Reshaping a minibinder against a bacterial acylphosphatase

The starting design was a helical minibinder of 68 residues, with its first helix, a loop and its third helix resting against a bacterial acylphosphatase. All structures and binding outcomes described here were computed, and none was measured in an experiment.

Target sequence: MNSSEKTYIKKYLSHGRVQGVGYRQFVHSTARKLALCGTVRNLPTGTVETLAYGPQSALNELLQALKKGPPAAEVSTVTITSDKQTTEKNWNDFTILY

Starting binder sequence: SREALLADQLDDFTYYLKHDQGVPVVDEAVAREVIEDFLRTSPPAEQIRVSAAEFERQAAAYRRKAGQ

The predicted pose of the binder on its target:
Amino acid sequence: MNSSEKTYIKKYLSHGRVQGVGYRQFVHSTARKLALCGTVRNLPTGTVETLAYGPQSALNELLQALKKGPPAAEVSTVTITSDKQTTEKNWNDFTILY
Amino acid sequence: SREALLADQLDDFTYYLKHDQGVPVVDEAVAREVIEDFLRTSPPAEQIRVSAAEFERQAAAYRRKAGQ
């Protein structure tokens, strides 16, 4: 990790047809390719929550991917509900939570 | 419930097999057995975390069972 590059923890909420369509695995695969750490899970509200730690550029790429989703999904909106600059790394990998 | 957890994980695993592992037609009975085996050995009542390494192990188990 570049020591001069700021890092963030962001929480994203994905809305639309995002459960039961492979969205969590799509997010997991994408985050791994971007070298991001964190988690993804289905929420009881029908949304998908993504928590991700990494540099701003990778987090912006993740956001664009979240808005597209896998072919079977129909993503209506993705909101960022928490955005915090931090050097604290709470995860060593990106995992799906059940 | 345990059954709801199984169904939820099976959805993700089936997607993984099809789209990340190149299995065009997933044998659902075999995939279900793989997830059932995983859950049997996992801590009960705690949140289940599935990493890339675990998906790879599950895919290997799937191929062994489906390749008979």
């Amino acid at each position: 990790m570049n020591s001069s590059e700021k890092t963030y923890i962001k929480k994203y909420l994905s809305h639309g047809r995002v459960q039961g369509v492979g969205y969590r695995q799509f997010v997991h695969s994408t985050a791994r390719k971007l070298a991001l750490c964190g988690t993804v899970r289905n929420l009881p509200t029908g949304t998908v929550e993504t928590l991700a730690y990494g540099p701003q550029s990778a987090l912006n790429e993740l956001l664009q991917a979240l808005k597209k989703g896998p072919p079977a999904a129909e993503v209506s909106t993705v909101t960022i509900t928490s955005d915090k600059q931090t050097t604290e790394k709470n995860w060593n990998d990106f995992t799906i939570l059940y | 419930s345990r059954e709801a957890l199984l169904a939820d994980q099976l959805d993700d695993f089936t997607y993984y097999l099809k789209h990340d592992q190149g299995v065009p037609v997933v044998d659902e009975a075999v995939a279900r057995e793989v997830i059932e085996d995983f859950l049997r050995t996992s801590p009960p009542a705690e949140q289940i975390r599935v990493s890339a390494a675990e998906f790879e192990r599950q895919a290997a188990a799937y191929r062994r069972k489906a390749g008979q």

On the binder's first helix, D8 and D12 formed salt bridges with target R24, while L5, D8, Q9 and D12 gathered around target Y98. Binder Y15 and Y16 leaned on target Q25. In the binder's loop, I48 and V50 made backbone-to-backbone hydrogen bonds with target Y98 and I96, respectively. From the third helix, A52 touched target R32, and F55 lay against target Q25, H28 and I96. Each trial modified the working design, meaning the best one found up to that point.

1. D12E+Y15Q+Y16N made predicted binding far weaker than in the starting design. The variant could not be placed reliably on the target. Binder D12 had linked target R24, I96 and Y98, and both tyrosines had covered target Q25. Lengthening the acid while removing the rings may have disrupted that fit, although their separate effects were unknown.

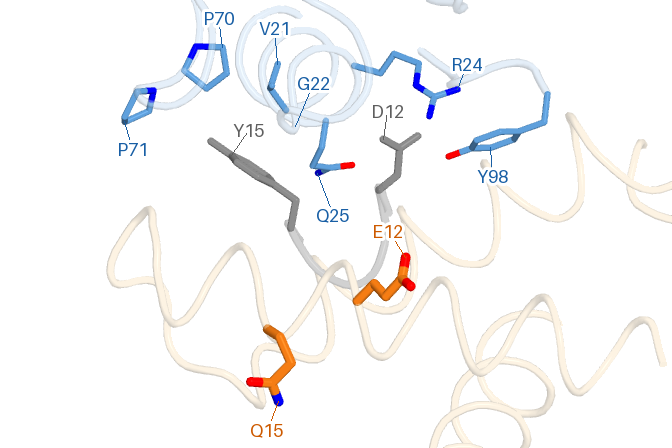
D12E and Y15Q overlaid on the earlier pose near target R24, Q25, P70 and Y98, with old side chains gray, new ones orange and target residues blue. Dashes in these pictures mark polar contacts in a single prediction; only those that persist from model to model count as bonds in the text.

2. D12N+R49Q+F55Y had a strongly negative predicted effect, and no dependable binding arrangement emerged. Asparagine resembles aspartate in size but lacks the charge that binder D12 had offered target R24. That loss was a plausible cause, though the other substitutions also altered residues that had touched the target.

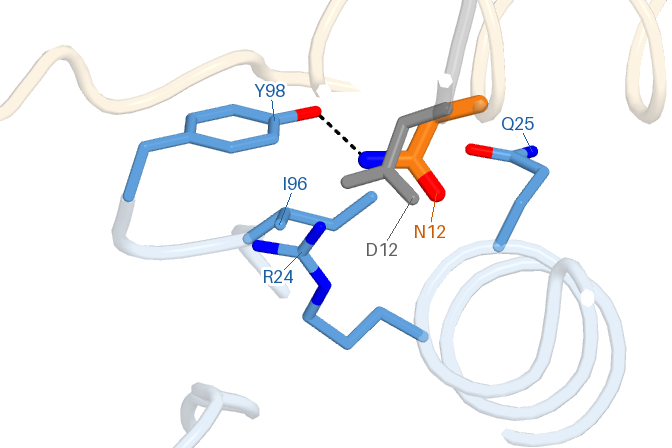
Binder D12N with target R24, Q25, I96 and Y98.

3. Q9H gave a better predicted binder and became the working design. Like the glutamine, binder H9 rested against target Y98, and its ring may have matched the tyrosine better than a flexible amide did. The gain came even though binder Q47 lost its contact with target L97, and binder I48 its packing against target Y98.

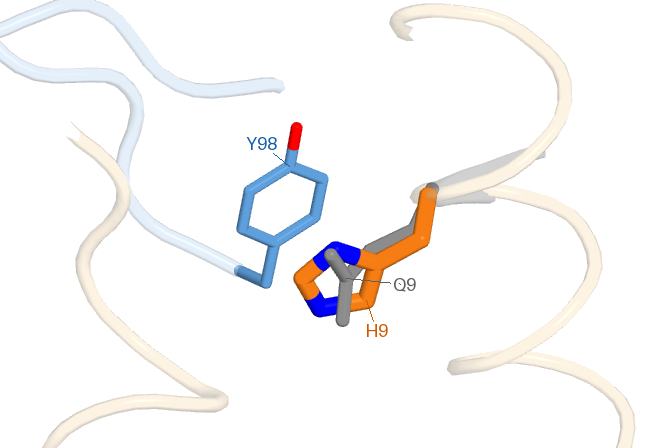
Binder Q9H beside target Y98.

4. Y16Q+D20G+S51I was expected to reduce affinity sharply. In the working design, binder Y16 touched target Q25, binder D20 hydrogen-bonded to target Q25 and S29, and binder S51 only grazed the surface. The variant's position was uncertain. Glycine removed the bonding side chain and could also have loosened the helix.

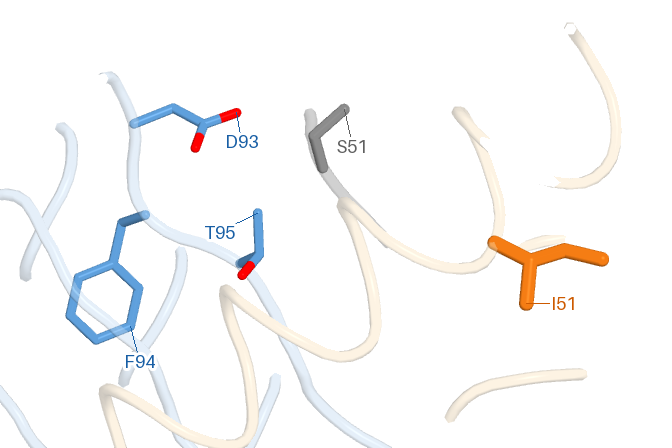
Binder S51I overlaid on the earlier pose, near target D93, F94 and T95.

5. Y15L+Y16H+S51L produced a much poorer predicted binder, with no well-defined complex. Binder Y15 had spread across target G22, Q25, F26 and P70. Leucine is hydrophobic but lacks a broad, flat ring, so it may have covered this patch badly. Changing the neighbouring tyrosine could have mattered as much.

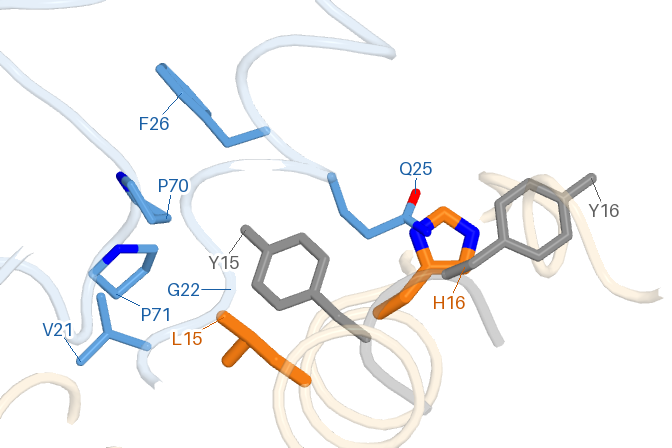
Binder Y15L and Y16H near target G22, Q25, F26 and P70.

6. D8Q+A60E left predicted binding about the same and was not kept. Binder Q8 exchanged the salt bridge to target R24 for a hydrogen bond, retaining the backbone hydrogen bond and the packing against target R24 and Y98. Binder position 60 made no lasting contact in either form. A neutral polar group therefore seemed adequate at position 8.

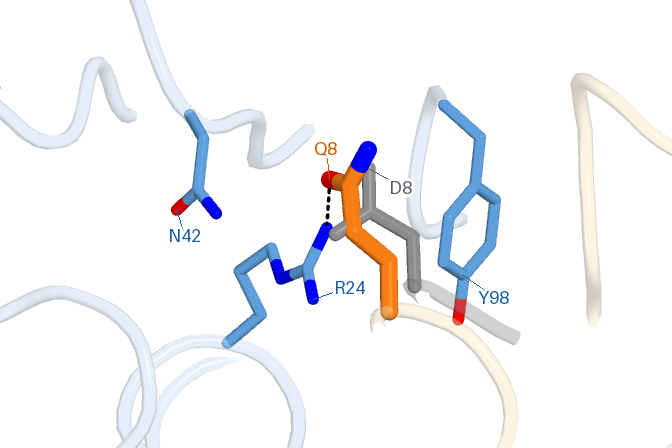
Binder D8Q with target R24, N42 and Y98.

7. With L5D+D8E+R49E, predicted binding was much weaker. Binder E8 held on to target R24 and added a hydrogen bond to target N42, but binder D5 scarcely reached target Y98, where leucine had packed. Reversing the charge at binder position 49 removed a salt bridge to target D93 and contact with T95, and binder F55 lost target H28. These losses apparently outweighed the new bond.

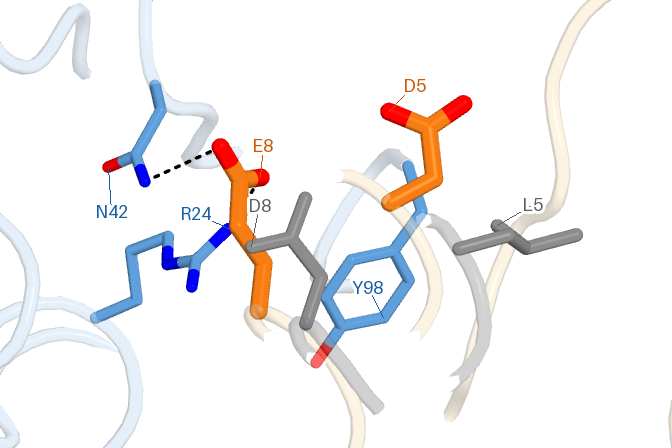
Binder D8E and L5D with target R24, N42 and Y98.

8. Y16F+S51N+F55Y was expected to give a far weaker binder. New hydrogen bonds joined binder N51 to target D93 and binder Y55 to target Y98, while binder F16 still touched target Q25. However, the ring at 55 left target Q25 and H28, binder D12 lost target I96, and binder R49 lost target T95. Accommodating the new polar groups may have pulled the packing out of place.

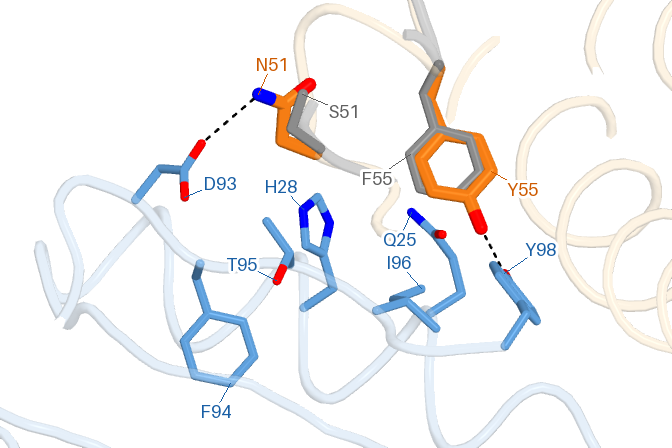
Binder F55Y and S51N among target Q25, H28, D93, I96 and Y98.

9. I48T+R49K+A52Y had an essentially neutral predicted effect, so the working design stood. Binder T48 preserved the backbone bond to target Y98, which needs no particular side chain. Binder Y52 added packing and a backbone hydrogen bond with target H28, whereas binder K49 gave up target D93 and L97, and binder D8 lost its backbone bond to target R24. Gains and losses may have cancelled.

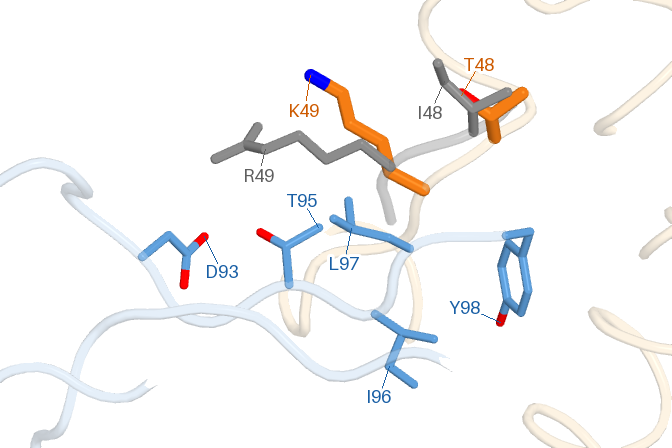
Binder R49K and I48T alongside target D93, T95, L97 and Y98.

10. For D12Y+I48Y+V50L, the predicted effect was strongly negative. The variant found no convincing seat on the target. A bulky, neutral ring replaced the small acid that had paired with target R24, and both loop residues bonded to the target backbone grew larger. Lost charge and crowding around target Y98 were both reasonable explanations.

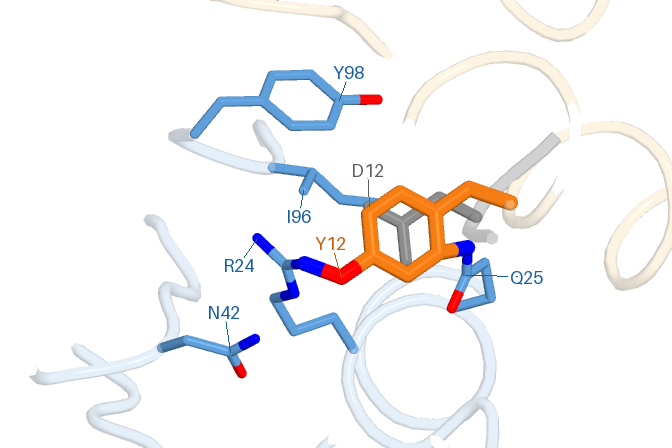
Binder D12Y amid target R24, Q25, N42, I96 and Y98.

11. D12E+D20E+A52T weakened predicted binding greatly, leaving the binder's placement unresolved. Both acids kept their charge but gained a methylene group, and a branched side chain replaced the alanine beside target R32. Charge alone thus seemed insufficient, perhaps because the bonds made by binder D12 and D20 depended on exact reach.

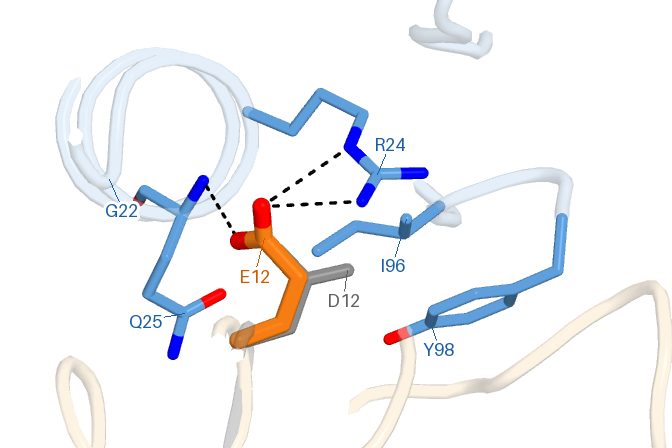
Binder D12E with target G22, R24, Q25, I96 and Y98.

12. D8Q+V25N+I48T was expected to enhance affinity, and all three substitutions were carried forward. Binder Q8 again traded the salt bridge with target R24 for a hydrogen bond, and binder T48 kept its backbone bond to target Y98. Binder position 25 had no stable contact before or after. Making these loop residues polar may have suited their surroundings, but the contacts did not explain the gain.

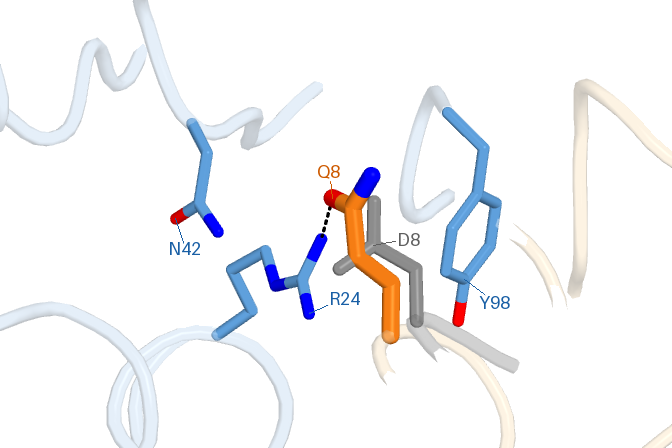
Binder D8Q next to target R24, N42 and Y98.

13. F55M alone gave a poorer predicted binder. Phenylalanine had touched target Q25, H28 and I96, whereas methionine retained only Q25. Binder R49 also stopped packing against target T95. In this design, the flexible chain probably filled the site less well than the rigid ring.

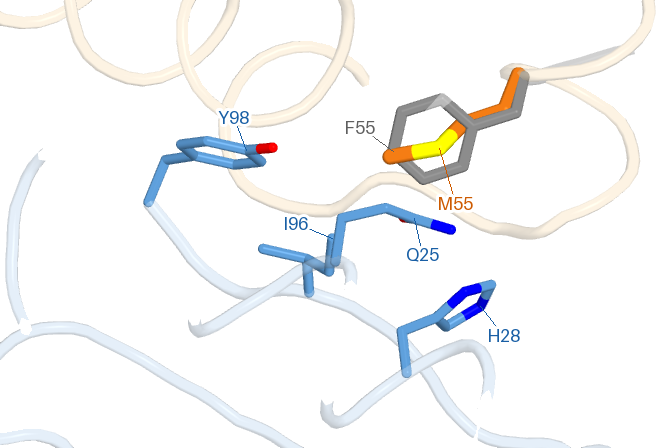
Binder F55M with target Q25, H28, I96 and Y98.

14. E28P made no appreciable difference to predicted binding and was set aside. This position in the binder's second helix had no persistent target contact with either side chain. Proline often disrupts helices, but it may have been tolerated here because it lay near the start of one.

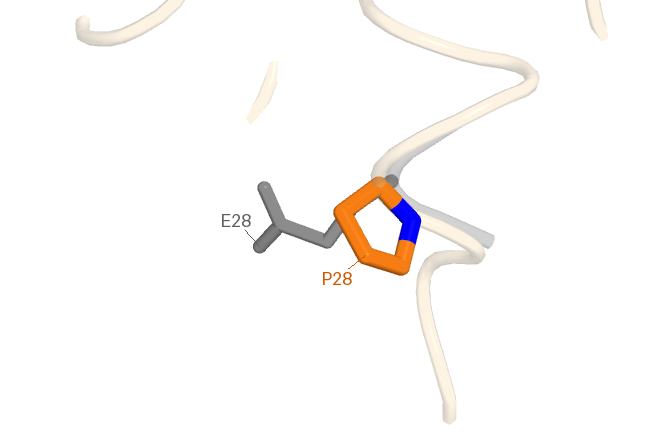
Binder E28P, with no target residue close enough to be drawn.

15. Y16N+D20L+R49K was expected to reduce affinity substantially. Binder N16 and L20 both touched target Q25, but leucine could not reproduce the aspartate's hydrogen bonds to target Q25 and S29. Binder K49 only brushed the surface, where arginine had bonded to target T95 and rested on L97. Binder D11 gained a salt bridge to target R24 but lost its bond to G22. The missing hydrogen bonds likely contributed.

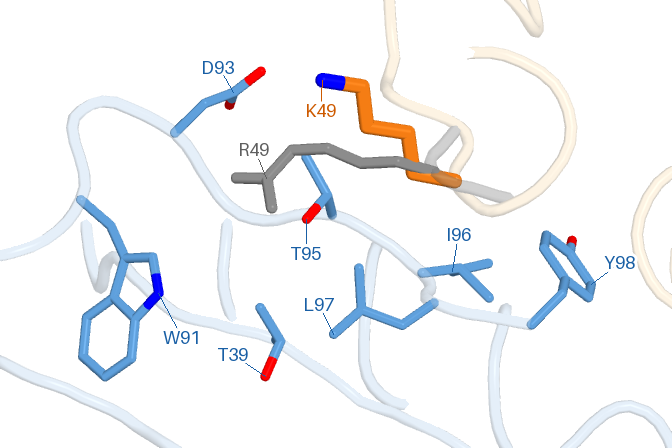
Binder R49K near target D93, T95, I96, L97 and Y98.

16. With E28P+F55M+A59Y, predicted binding was stronger, and this became the working design. The contacts offered no explanation: binder M55 barely reached target Q25 and I96, binder R49 lost its hold on target T95, and neither binder P28 nor Y59 engaged the target steadily. Since E28P alone had been neutral and F55M alone unfavorable, A59Y or the combination was presumably responsible, perhaps through packing within the binder.

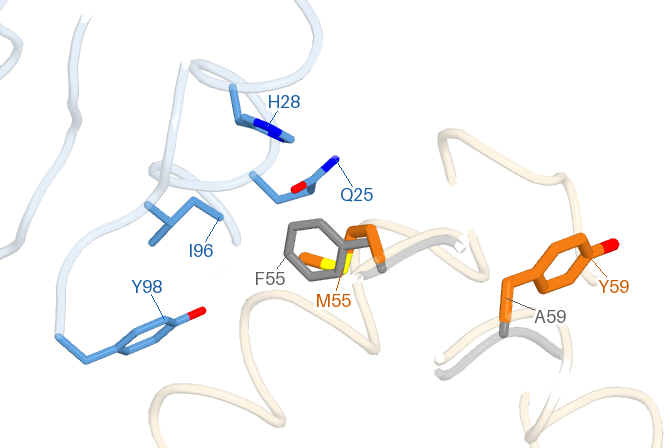
Binder F55M and A59Y with target Q25, H28, I96 and Y98.

17. E54F+A60E had a positive predicted effect and was retained. Both positions lay in the binder's third helix, without sustained target contact before or after. Elsewhere, binder D12 gained packing against target Q25 and a hydrogen bond to its backbone, and binder V50 settled against target I96. The benefit may therefore have come indirectly, through a shift in how the binder sat.

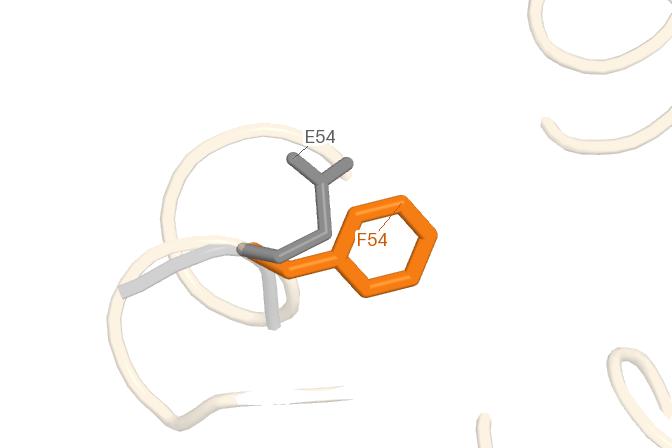
Binder E54F, with no target residue near enough to be shown.

The design from trial 17 was the best overall, carrying D8Q+Q9H+V25N+E28P+I48T+E54F+F55M+A59Y+A60E. It was expected to be a far stronger binder than the starting design, and its interface was modelled with confidence.

Final binder sequence: SREALLAQHLDDFTYYLKHDQGVPNVDPAVAREVIEDFLRTSPPAEQTRVSAAFMERQYEAYRRKAGQ

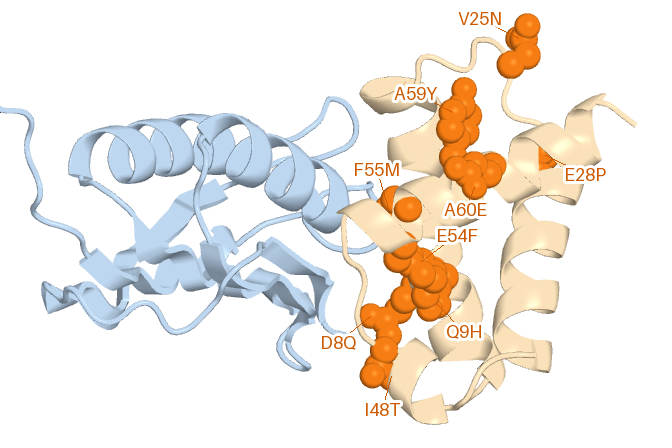
The whole final complex, with the target pale blue, the binder pale orange and side chains that differ from the start as orange spheres.

The predictions favored a binder whose first helix fitted closely around target R24, Q25 and Y98. A short acid at binder position 12 reached all three, supported by D11 pairing with target R24 and by glutamine or aspartate at 8. Leucine at binder position 5 and histidine at 9 suited target Y98. The best design also kept tyrosines at 15 and 16 over target Q25, and aspartate at 20 to bond with target Q25 and S29.

In the binder's loop, the favored arrangement paired the backbone at 48 and 50 with target Y98 and I96, using threonine or isoleucine at 48 and valine at 50. Arginine at binder position 49 lay against target T95 and L97. The preferred side chain at binder position 55 depended on context, and positions outside the interface were worth varying.

The predictions argued against combinations that replaced binder D12, Y15, Y16 or D20, or put acids at 5 and 49, although none of these substitutions was tested alone. They also gave reason to avoid adding hydrogen bonds at the expense of existing packing.